# Designing a minibinder against a Mop domain-containing protein

The target is a Mop domain-containing protein from Pseudomonadota.

Target sequence: MKTSARNVFSGKVSALTAGAINTEVEITTDGGDKLVAIVTQASVRELGLALGKEAFALVKAPWVILMADDGEVRFSARNQLKGTVQKTSRGAINTDVVLALAGGTQVHAVVTNEAVTELGLKEGSPATALIKASHVVLGVPA

Starting minibinder sequence: SKEEKAGPTKEDMIEMMEIAEENPGDEKKAMKKAMKIFGKRYEKRAKKLGLSKKEAKKAMKAVERNLKVIAENIKEDANQ

The predicted pose of the binder on its target:
Amino acid sequence: MKTSARNVFSGKVSALTAGAINTEVEITTDGGDKLVAIVTQASVRELGLALGKEAFALVKAPWVILMADDGEVRFSARNQLKGTVQKTSRGAINTDVVLALAGGTQVHAVVTNEAVTELGLKEGSPATALIKASHVVLGVPA
Amino acid sequence: SKEEKAGPTKEDMIEMMEIAEENPGDEKKAMKKAMKIFGKRYEKRAKKLGLSKKEAKKAMKAVERNLKVIAENIKEDANQ
Repeated sequence: MKTSARNVFSGKVSALTAGAINTEVEITTDGGDKLVAIVTQASVRELGLALGKEAFALVKAPWVILMADDGEVRFSARNQLKGTVQKTSRGAINTDVVLALAGGTQVHAVVTNEAVTELGLKEGSPATALIKASHVVLGVPA
Repeated sequence: SKEEKAGPTKEDMIEMMEIAEENPGDEKKAMKKAMKIFGKRYEKRAKKLGLSKKEAKKAMKAVERNLKVIAENIKEDANQ
């Protein structure tokens, strides 16, 4: 069962901001969400990333951090996606959580069973997905 | 239009990531495996869609580029 362990978002490059050794690339997903990746300048060239380029953003479900959306702590993660828990699937030690964003995009997270209990995550709960820009992998369809 | 079906799909991207993860630090082995799997897949896909061999080759170049970037990302993650 491999599809639930990964997030793949389709979209287009909507911004690029070049730094000294890395480039911040913003993808606007088909669902209207913005995801920021930090990639090397070599990767930008390799993939031909430019404004309007079709691209995929890949995030492993365990790399998604969930919080109960209490708003108490400032986060360094560039991607903060607010949603509602749509489904939980409890395993032996981990729970797969599906978060539904406002535009209908689904975000899959794998969190410990302990974290689900501590955060009170259940169907209907508001939650925020935190994703570091360095954990967003970019690809292209051609 | 059928253009978006000639290149890697979301599912193909997941599979590329899995191949790279199965061969950490060995981009050459990961690439060899990916080229085998996707070479046959994309040739069949192009035929099904009525697309040229040139379109299948273009999709394979995308696999090459994607896997190189994916492998580099996994290498950086392992060092953290």

All structures and binding effects described here come from computation, and none has been measured.

## Helices 1 and 3

The starting binder is the first baseline. Its Met13, in helix 1, rests against target Phe56, Leu58 and Gly139. If the binder carried M13F, would its binding get stronger?

No, it is predicted to weaken, so the baseline stays. The ring keeps those neighbours and reaches target Val137 and Leu138, but binder Arg65 loses its hydrogen bond to target Ala142, and binder Lys68 its packing against target Glu46. A rigid ring may fit only by shifting the binder.

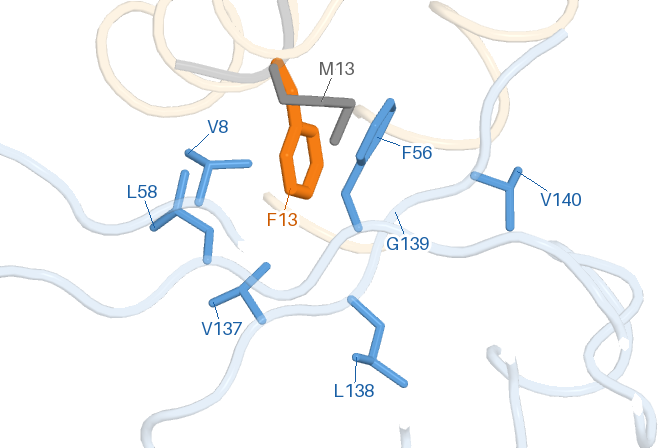
M13F beside target Phe56, Leu58 and Gly139, with the old side chain gray, the new one orange and target residues blue. Here and below, any dashes link polar atoms that lie close in one sampled model; the description keeps to bonds found in a majority of the models.

In helix 3, binder Asn66 touches target Gly139 and hydrogen-bonds to the Val140 backbone, while binder Val69 sits among target Ser43, Glu46 and Leu47. Does N66F with V69A weaken or strengthen the association?

It weakens it greatly in the prediction. No reliable bound arrangement emerges, so there are no new contacts to inspect. Phenylalanine cannot make asparagine's hydrogen bond and alanine fills less space than valine, so either could be responsible.

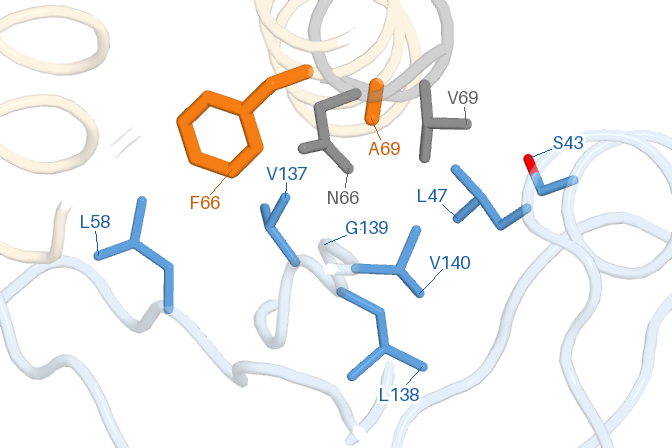
N66F and V69A with target Ser43, Leu47, Gly139 and Val140.

Binder Asn73 lies against target Val137, and binder Asp77 grazes target Trp63 and His135. Does N73R with D77N weaken binding?

No, predicted binding looks unaffected, and neither substitution is kept. Arg73 hydrogen-bonds to the target backbone at Ile38, Ser134 and Val136, and Asn77 settles against target Trp63. The cost of immobilising a long, well-hydrated arginine may cancel the new bonds.

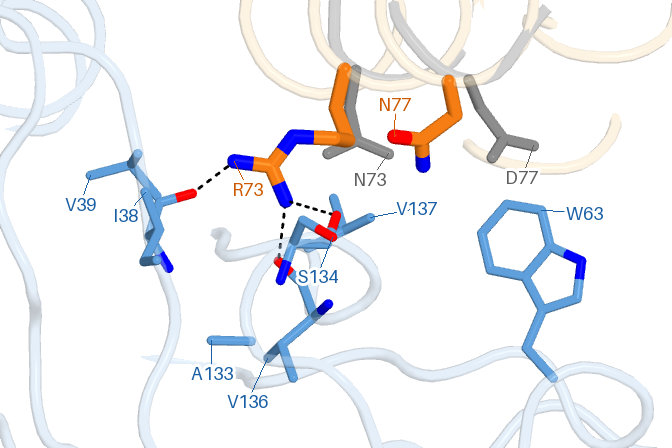
N73R and D77N with target Ile38, Trp63, Ser134 and Val136.

## The N-terminal loop and the neighbouring helices

Binder Thr9, in the loop before helix 1, only brushes target Phe56. Which binds more strongly, T9M or the baseline?

The baseline is predicted to. Methionine makes no better contact with Phe56, while binder Glu21 loses its salt bridge to target Arg6 and binder Lys68 its packing against target Glu46. The longer side chain seems to unsettle the interface without adding to it.

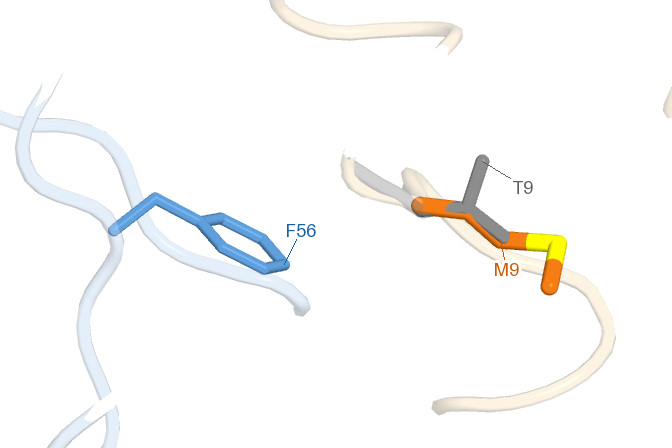
T9M beside target Phe56.

Binder Pro8 leans on target Pro141, and binder Met13 covers target Phe56, Leu58 and Gly139. What is the expected outcome of P8A with M13W?

Probably much diminished binding. The binder can no longer be placed on the target with confidence. Tryptophan may crowd a site where phenylalanine already fares poorly, and alanine may loosen the loop, but this design cannot separate the two effects.

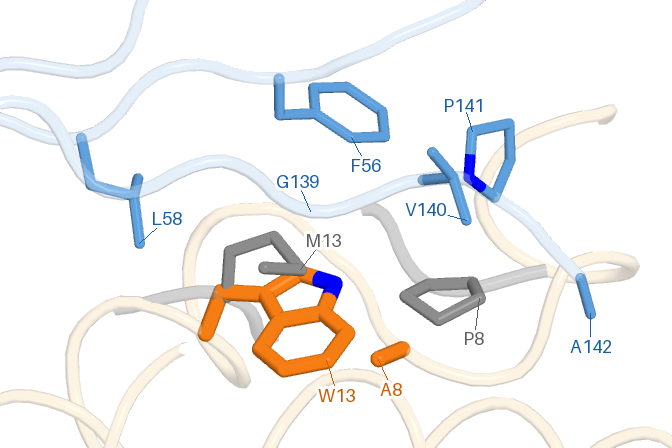
M13W and P8A with target Phe56, Leu58, Gly139 and Pro141.

P8M changes only the binder proline that meets target Pro141. If this variant were made, would it lose grip on the target?

Yes, its grip is predicted to loosen. Yet Met8 keeps the contact with Pro141, adds a hydrogen bond between their backbones and reaches target Phe56. These contacts do not explain the loss; perhaps proline's stiffening of the loop is worth more.

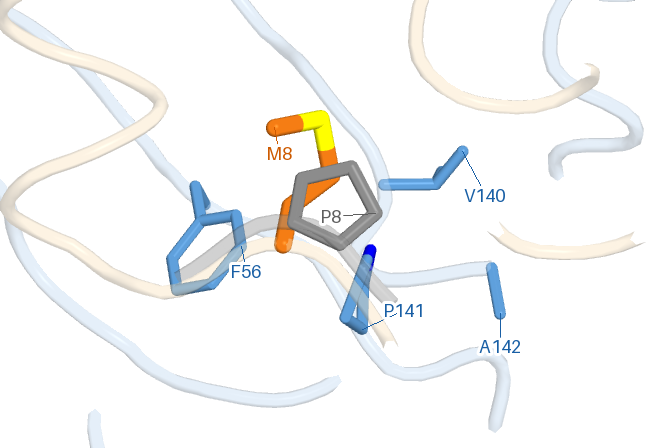
P8M with target Phe56 and Pro141.

Binder Glu18 forms a salt bridge with target Lys2, and binder Ala62 touches target Ala142. If the binder carried E18Y and A62I, would binding get stronger?

No, it is expected to weaken sharply, and the modelled complex is too uncertain to read. Losing an acid beside the target's basic N-terminal stretch is a plausible cause, though isoleucine could also be too large for binder position 62.

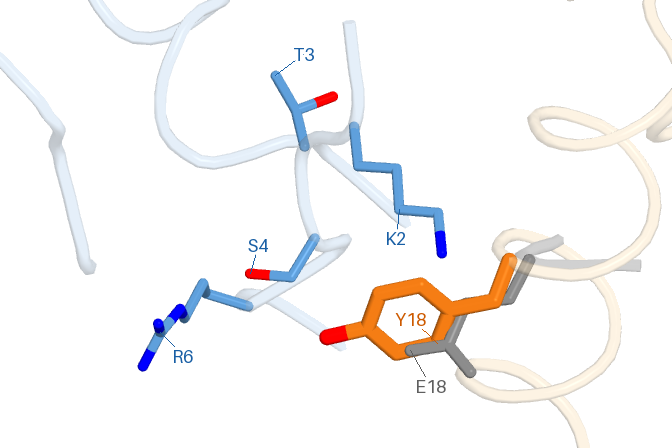
E18Y near target Lys2 and Arg6.

Binder Asn66 bonds to the backbone of target Val140, and binder Val69 nestles against target Ser43, Glu46 and Leu47. Does N66Q with V69M weaken or strengthen the association?

It weakens the computed association severely, leaving no dependable binding geometry. Both substitutions preserve the general chemistry but lengthen the side chain, which suggests that at least one of these sites has little spare room.

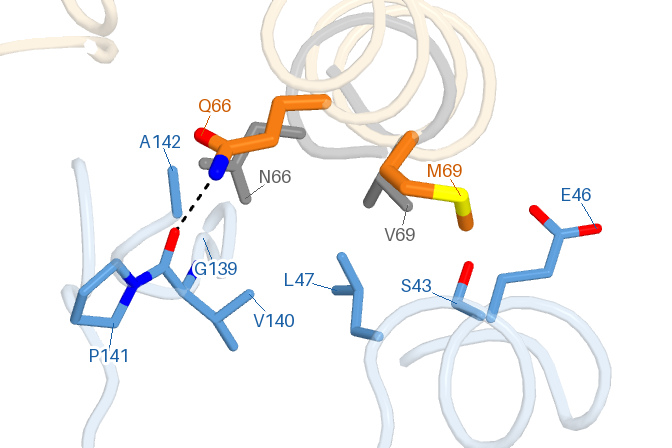
V69M and N66Q with target Ser43, Glu46, Leu47 and Val140.

P8Y puts an aromatic ring where the binder's proline touches target Pro141. Does it weaken binding?

Yes, by a large predicted margin. With no trustworthy complex, the reason is uncertain, but tyrosine both frees the backbone and adds bulk that this loop may be unable to accommodate.

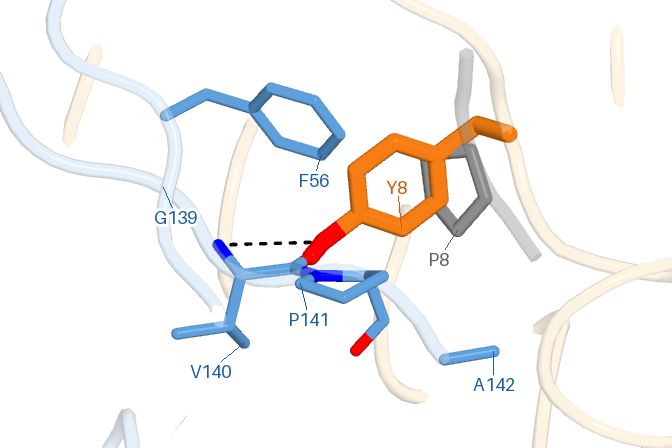
P8Y with target Phe56, Val140 and Pro141.

Binder Val69 contacts target Ser43, Glu46 and Leu47, whereas binder Asp77 hardly reaches target Trp63 and His135. Which binds more strongly, V69F with D77Y or the baseline?

The baseline, still the starting sequence, is predicted to be far stronger. The variant finds no convincing position on the target. Crowding at binder position 69 is plausible, although every substitution there has come with a second one.

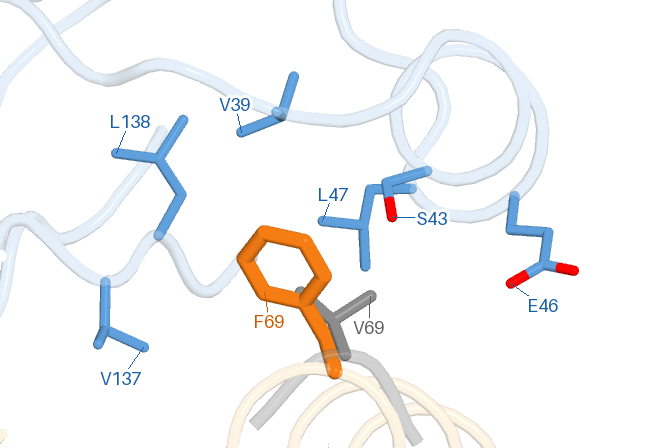
V69F among target Ser43, Glu46 and Leu47.

## The edges of the interface

Binder Lys5, in the N-terminal loop, makes no lasting contact with the target. What is the expected outcome of K5R?

Probably improved binding, and this design becomes the baseline. Arg5 forms a salt bridge with target Glu54 and lies against target Pro141; elsewhere, binder Asp77 gains a salt bridge to target Lys60. The charge is unchanged, so arginine's reach and broad, flat tip probably make the difference.

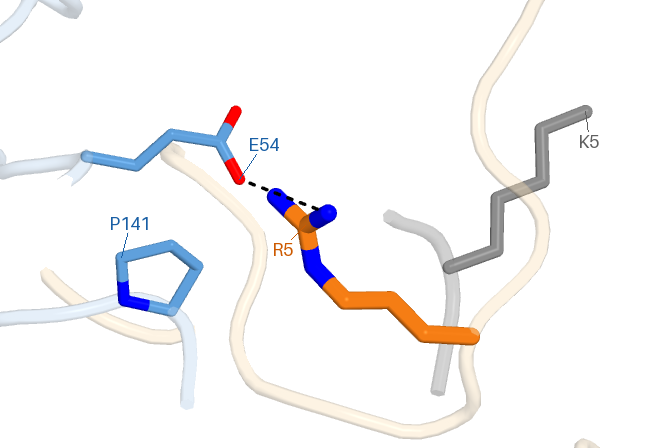
K5R with target Glu54 and Pro141.

Binder Arg65 touches target Glu46 and hydrogen-bonds to the Ala142 backbone, while binder Ile70 skims target Val137. Would a variant with R65K and I70Y lose grip?

No, its modelled grip stays about the same, and the baseline stands. Lys65 keeps the contact with target Glu46 but not the backbone bond. Tyr70 covers target Leu58 and Val137, and several helix 1 contacts rearrange. The gains and losses may simply balance.

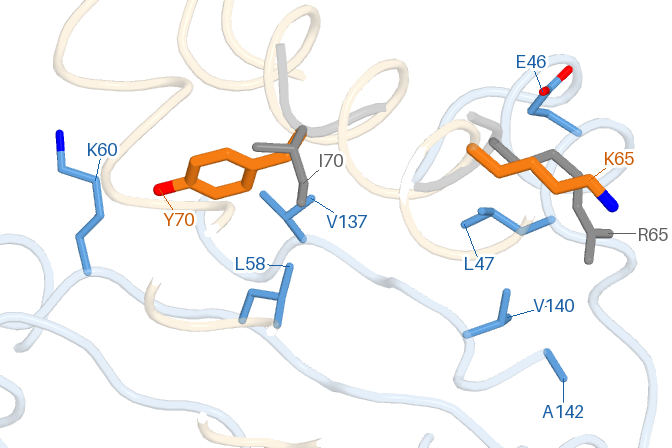
R65K and I70Y with target Glu46, Leu58, Val137 and Ala142.

Binder Arg5 engages target Glu54 and Pro141, and binder Ile14 rests on target Val8. Would R5A with I14E make binding stronger?

No, it is predicted to become much weaker. Ala5 has no stable contact with the target, and Glu14 stays against target Val8. Losing the salt bridge and pressing a charge onto a nonpolar side chain could both be costly, in unknown shares.

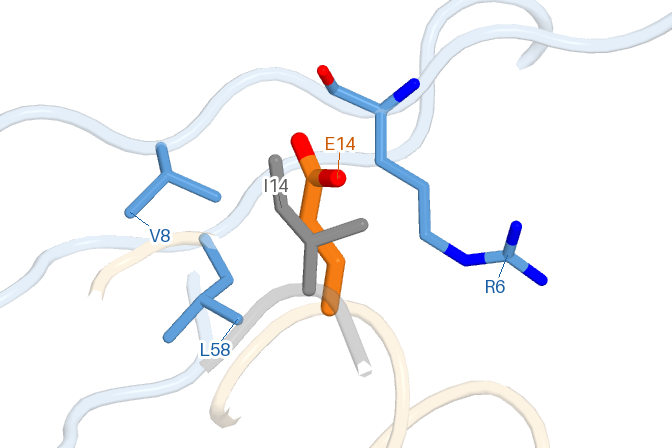
I14E with target Arg6, Val8 and Leu58.

Binder Pro8 shares target Pro141 with binder Arg5. Does P8L weaken or strengthen the association?

It weakens it, according to the prediction. Leu8 still touches Pro141 and their backbones form a hydrogen bond, but Arg5 lets go of both target Glu54 and Pro141. As with the other replacements here, the likely lesson is that proline holds the loop in a useful shape.

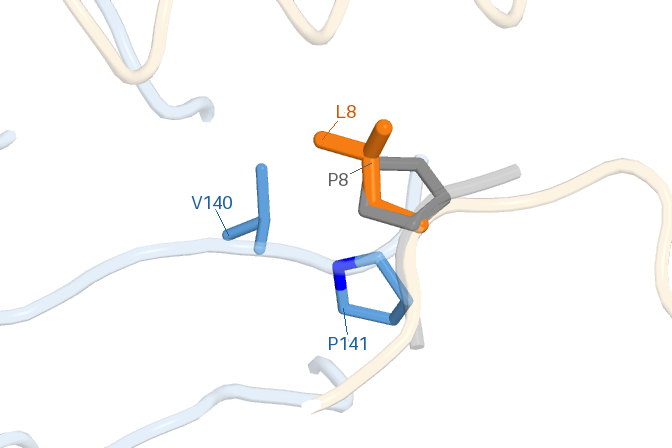
P8L beside target Val140 and Pro141.

## Along the helical faces

In helix 3, binder Ala62 meets target Ala142, while binder Asp77 pairs with target Lys60 and touches Trp63. Does A62V with D77I weaken binding?

No, it strengthens predicted binding, and both substitutions join K5R in the baseline. Val62 spans target Val140 and Ala142. Ile77 gives up the salt bridge and lies against target Trp63 and His135, and binder Met17 now reaches Trp63 too. Better nonpolar coverage probably outweighs the lost charge pair, though neither substitution can be credited alone.

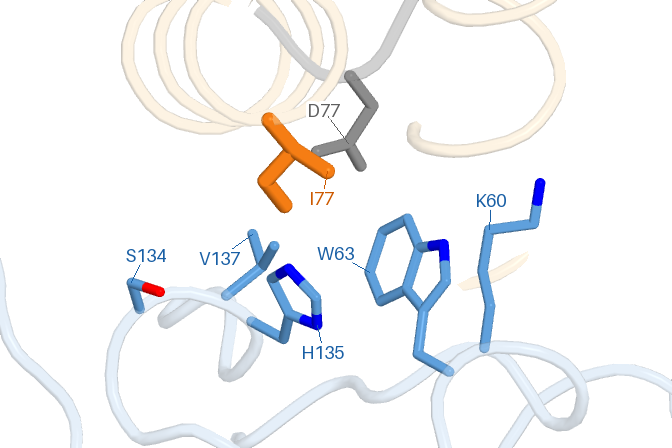
D77I with target Lys60, Trp63 and His135.

In this baseline, binder Glu18 touches target Met1 and forms a salt bridge with target Arg6. Which binds more strongly, E18I or the baseline?

The baseline, by a wide computed margin. Isoleucine touches both target residues but cannot pair with the arginine's charge. Together with the design containing E18Y, this suggests that the target's basic N-terminal region favors an acid opposite it.

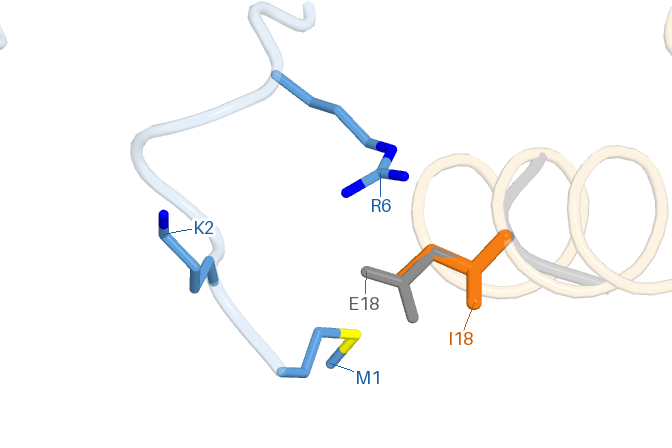
E18I with target Met1, Lys2 and Arg6.

Binder Lys10, in helix 1, lies across target Val8, Ser10 and Phe56. What is the expected outcome of K10E?

Probably unchanged binding, so the baseline is retained. Glu10 still contacts target Val8 and Phe56 and now hydrogen-bonds to target Ser10. None of these partners is charged, which may explain why reversing the charge matters so little.

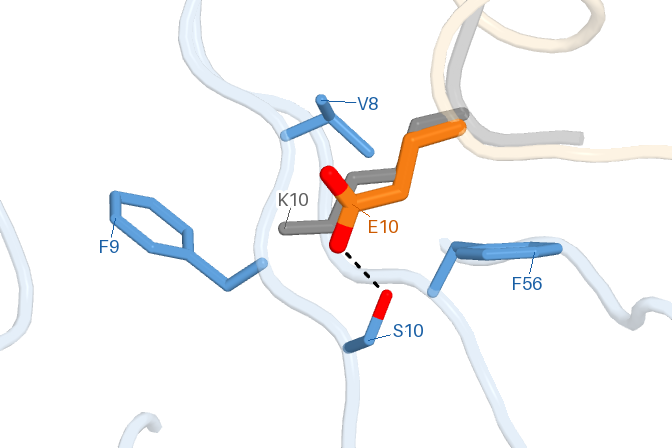
K10E with target Val8, Ser10 and Phe56.

Binder Lys68 makes only glancing contact with target Glu46 in this baseline. Would a K68N variant lose grip?

No, its predicted grip is about the same, and the substitution is not carried forward. Asn68 hydrogen-bonds to Glu46, but that bond may do little more than replace bonds to water and lysine's loose charge attraction.

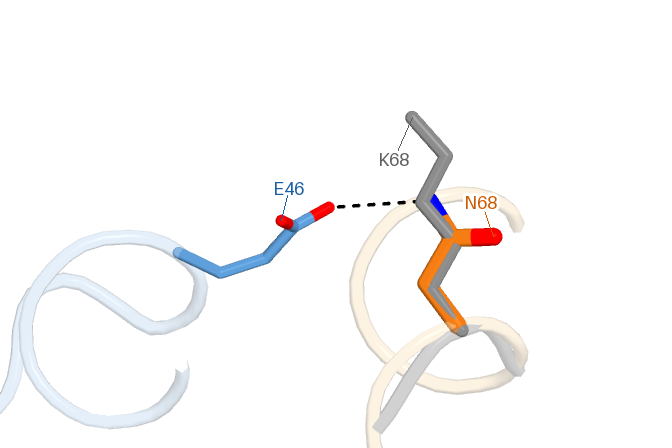
K68N beside target Glu46.

Binder Lys10 contacts target Val8, Ser10 and Phe56, and binder Asn73 sits against target Val137. If the binder carried K10E and N73H, would binding get stronger?

Yes, it is predicted to, and both are kept. Glu10 again hydrogen-bonds to target Ser10, while His73 stays against target Val137 and bonds to the Ser134 backbone. Since K10E alone changes little, the gain likely comes from His73 or from the combination. Arginine also reaches that backbone in the design with N73R, without a net gain, so a compact ring may make the bond at lower cost.

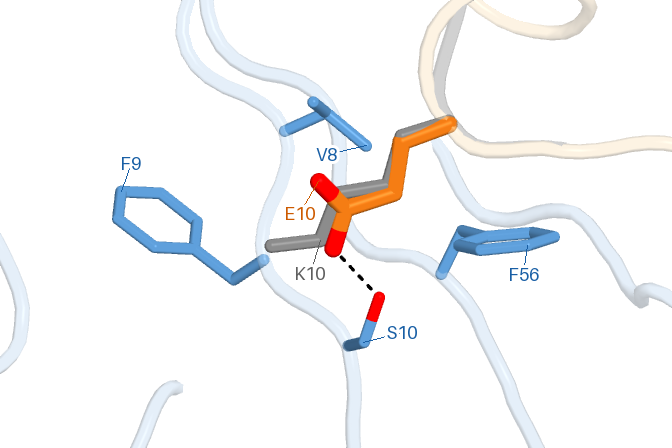
K10E near target Val8, Phe9, Ser10 and Phe56.

## The whole interface

The best design carries K5R, K10E, A62V, N73H and D77I. It is predicted to bind far better than the starting binder, and its interface is modelled with confidence.

Final sequence: SKEERAGPTEEDMIEMMEIAEENPGDEKKAMKKAMKIFGKRYEKRAKKLGLSKKEAKKAMKVVERNLKVIAEHIKEIANQ

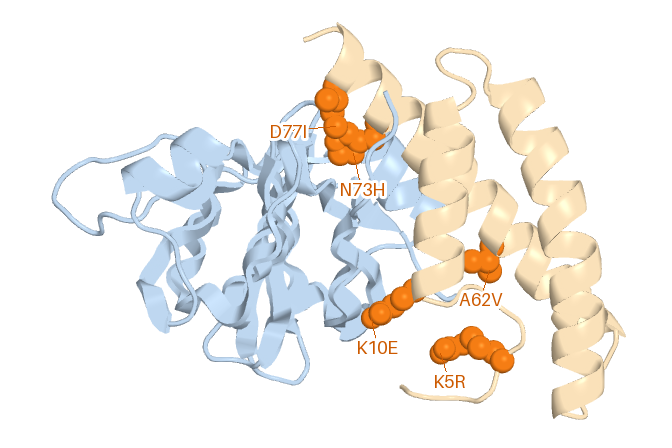
The final complex, with the target pale blue, the binder pale orange and side chains that differ from the start as orange spheres.

In the binder's N-terminal loop, the predictions favor arginine at position 5 to reach target Glu54, and proline at 8 against target Pro141. In helix 1, they favor flexible Met13 over target Phe56 and Leu58, and probably a nonpolar residue at 14 against target Val8. Binder Glu18 and Glu21 face the target's basic residues: Glu21 pairs with target Arg6 and Lys60, and an acid is preferred at 18, although in the final complex it touches Arg6 without a salt bridge.

In helix 3, the predictions favor keeping Asn66 bonded to the backbone of target Val140 and compact Val69 beside target Leu47, though the evidence comes only from paired substitutions. They also favor the branched, nonpolar pair of Val62 and Ile77, facing target Val140 and Trp63 respectively, and His73 by the backbone of target Ser134, in company with binder Glu10.

The changes to avoid, by these predictions, are replacing binder Pro8, putting methionine at 9 or an aromatic ring at 13, removing the acid at 18, and probably adding charge at 14 or resizing 66 and 69. Extra contacts alone are a poor guide, since several designs gain them with no improvement in predicted binding.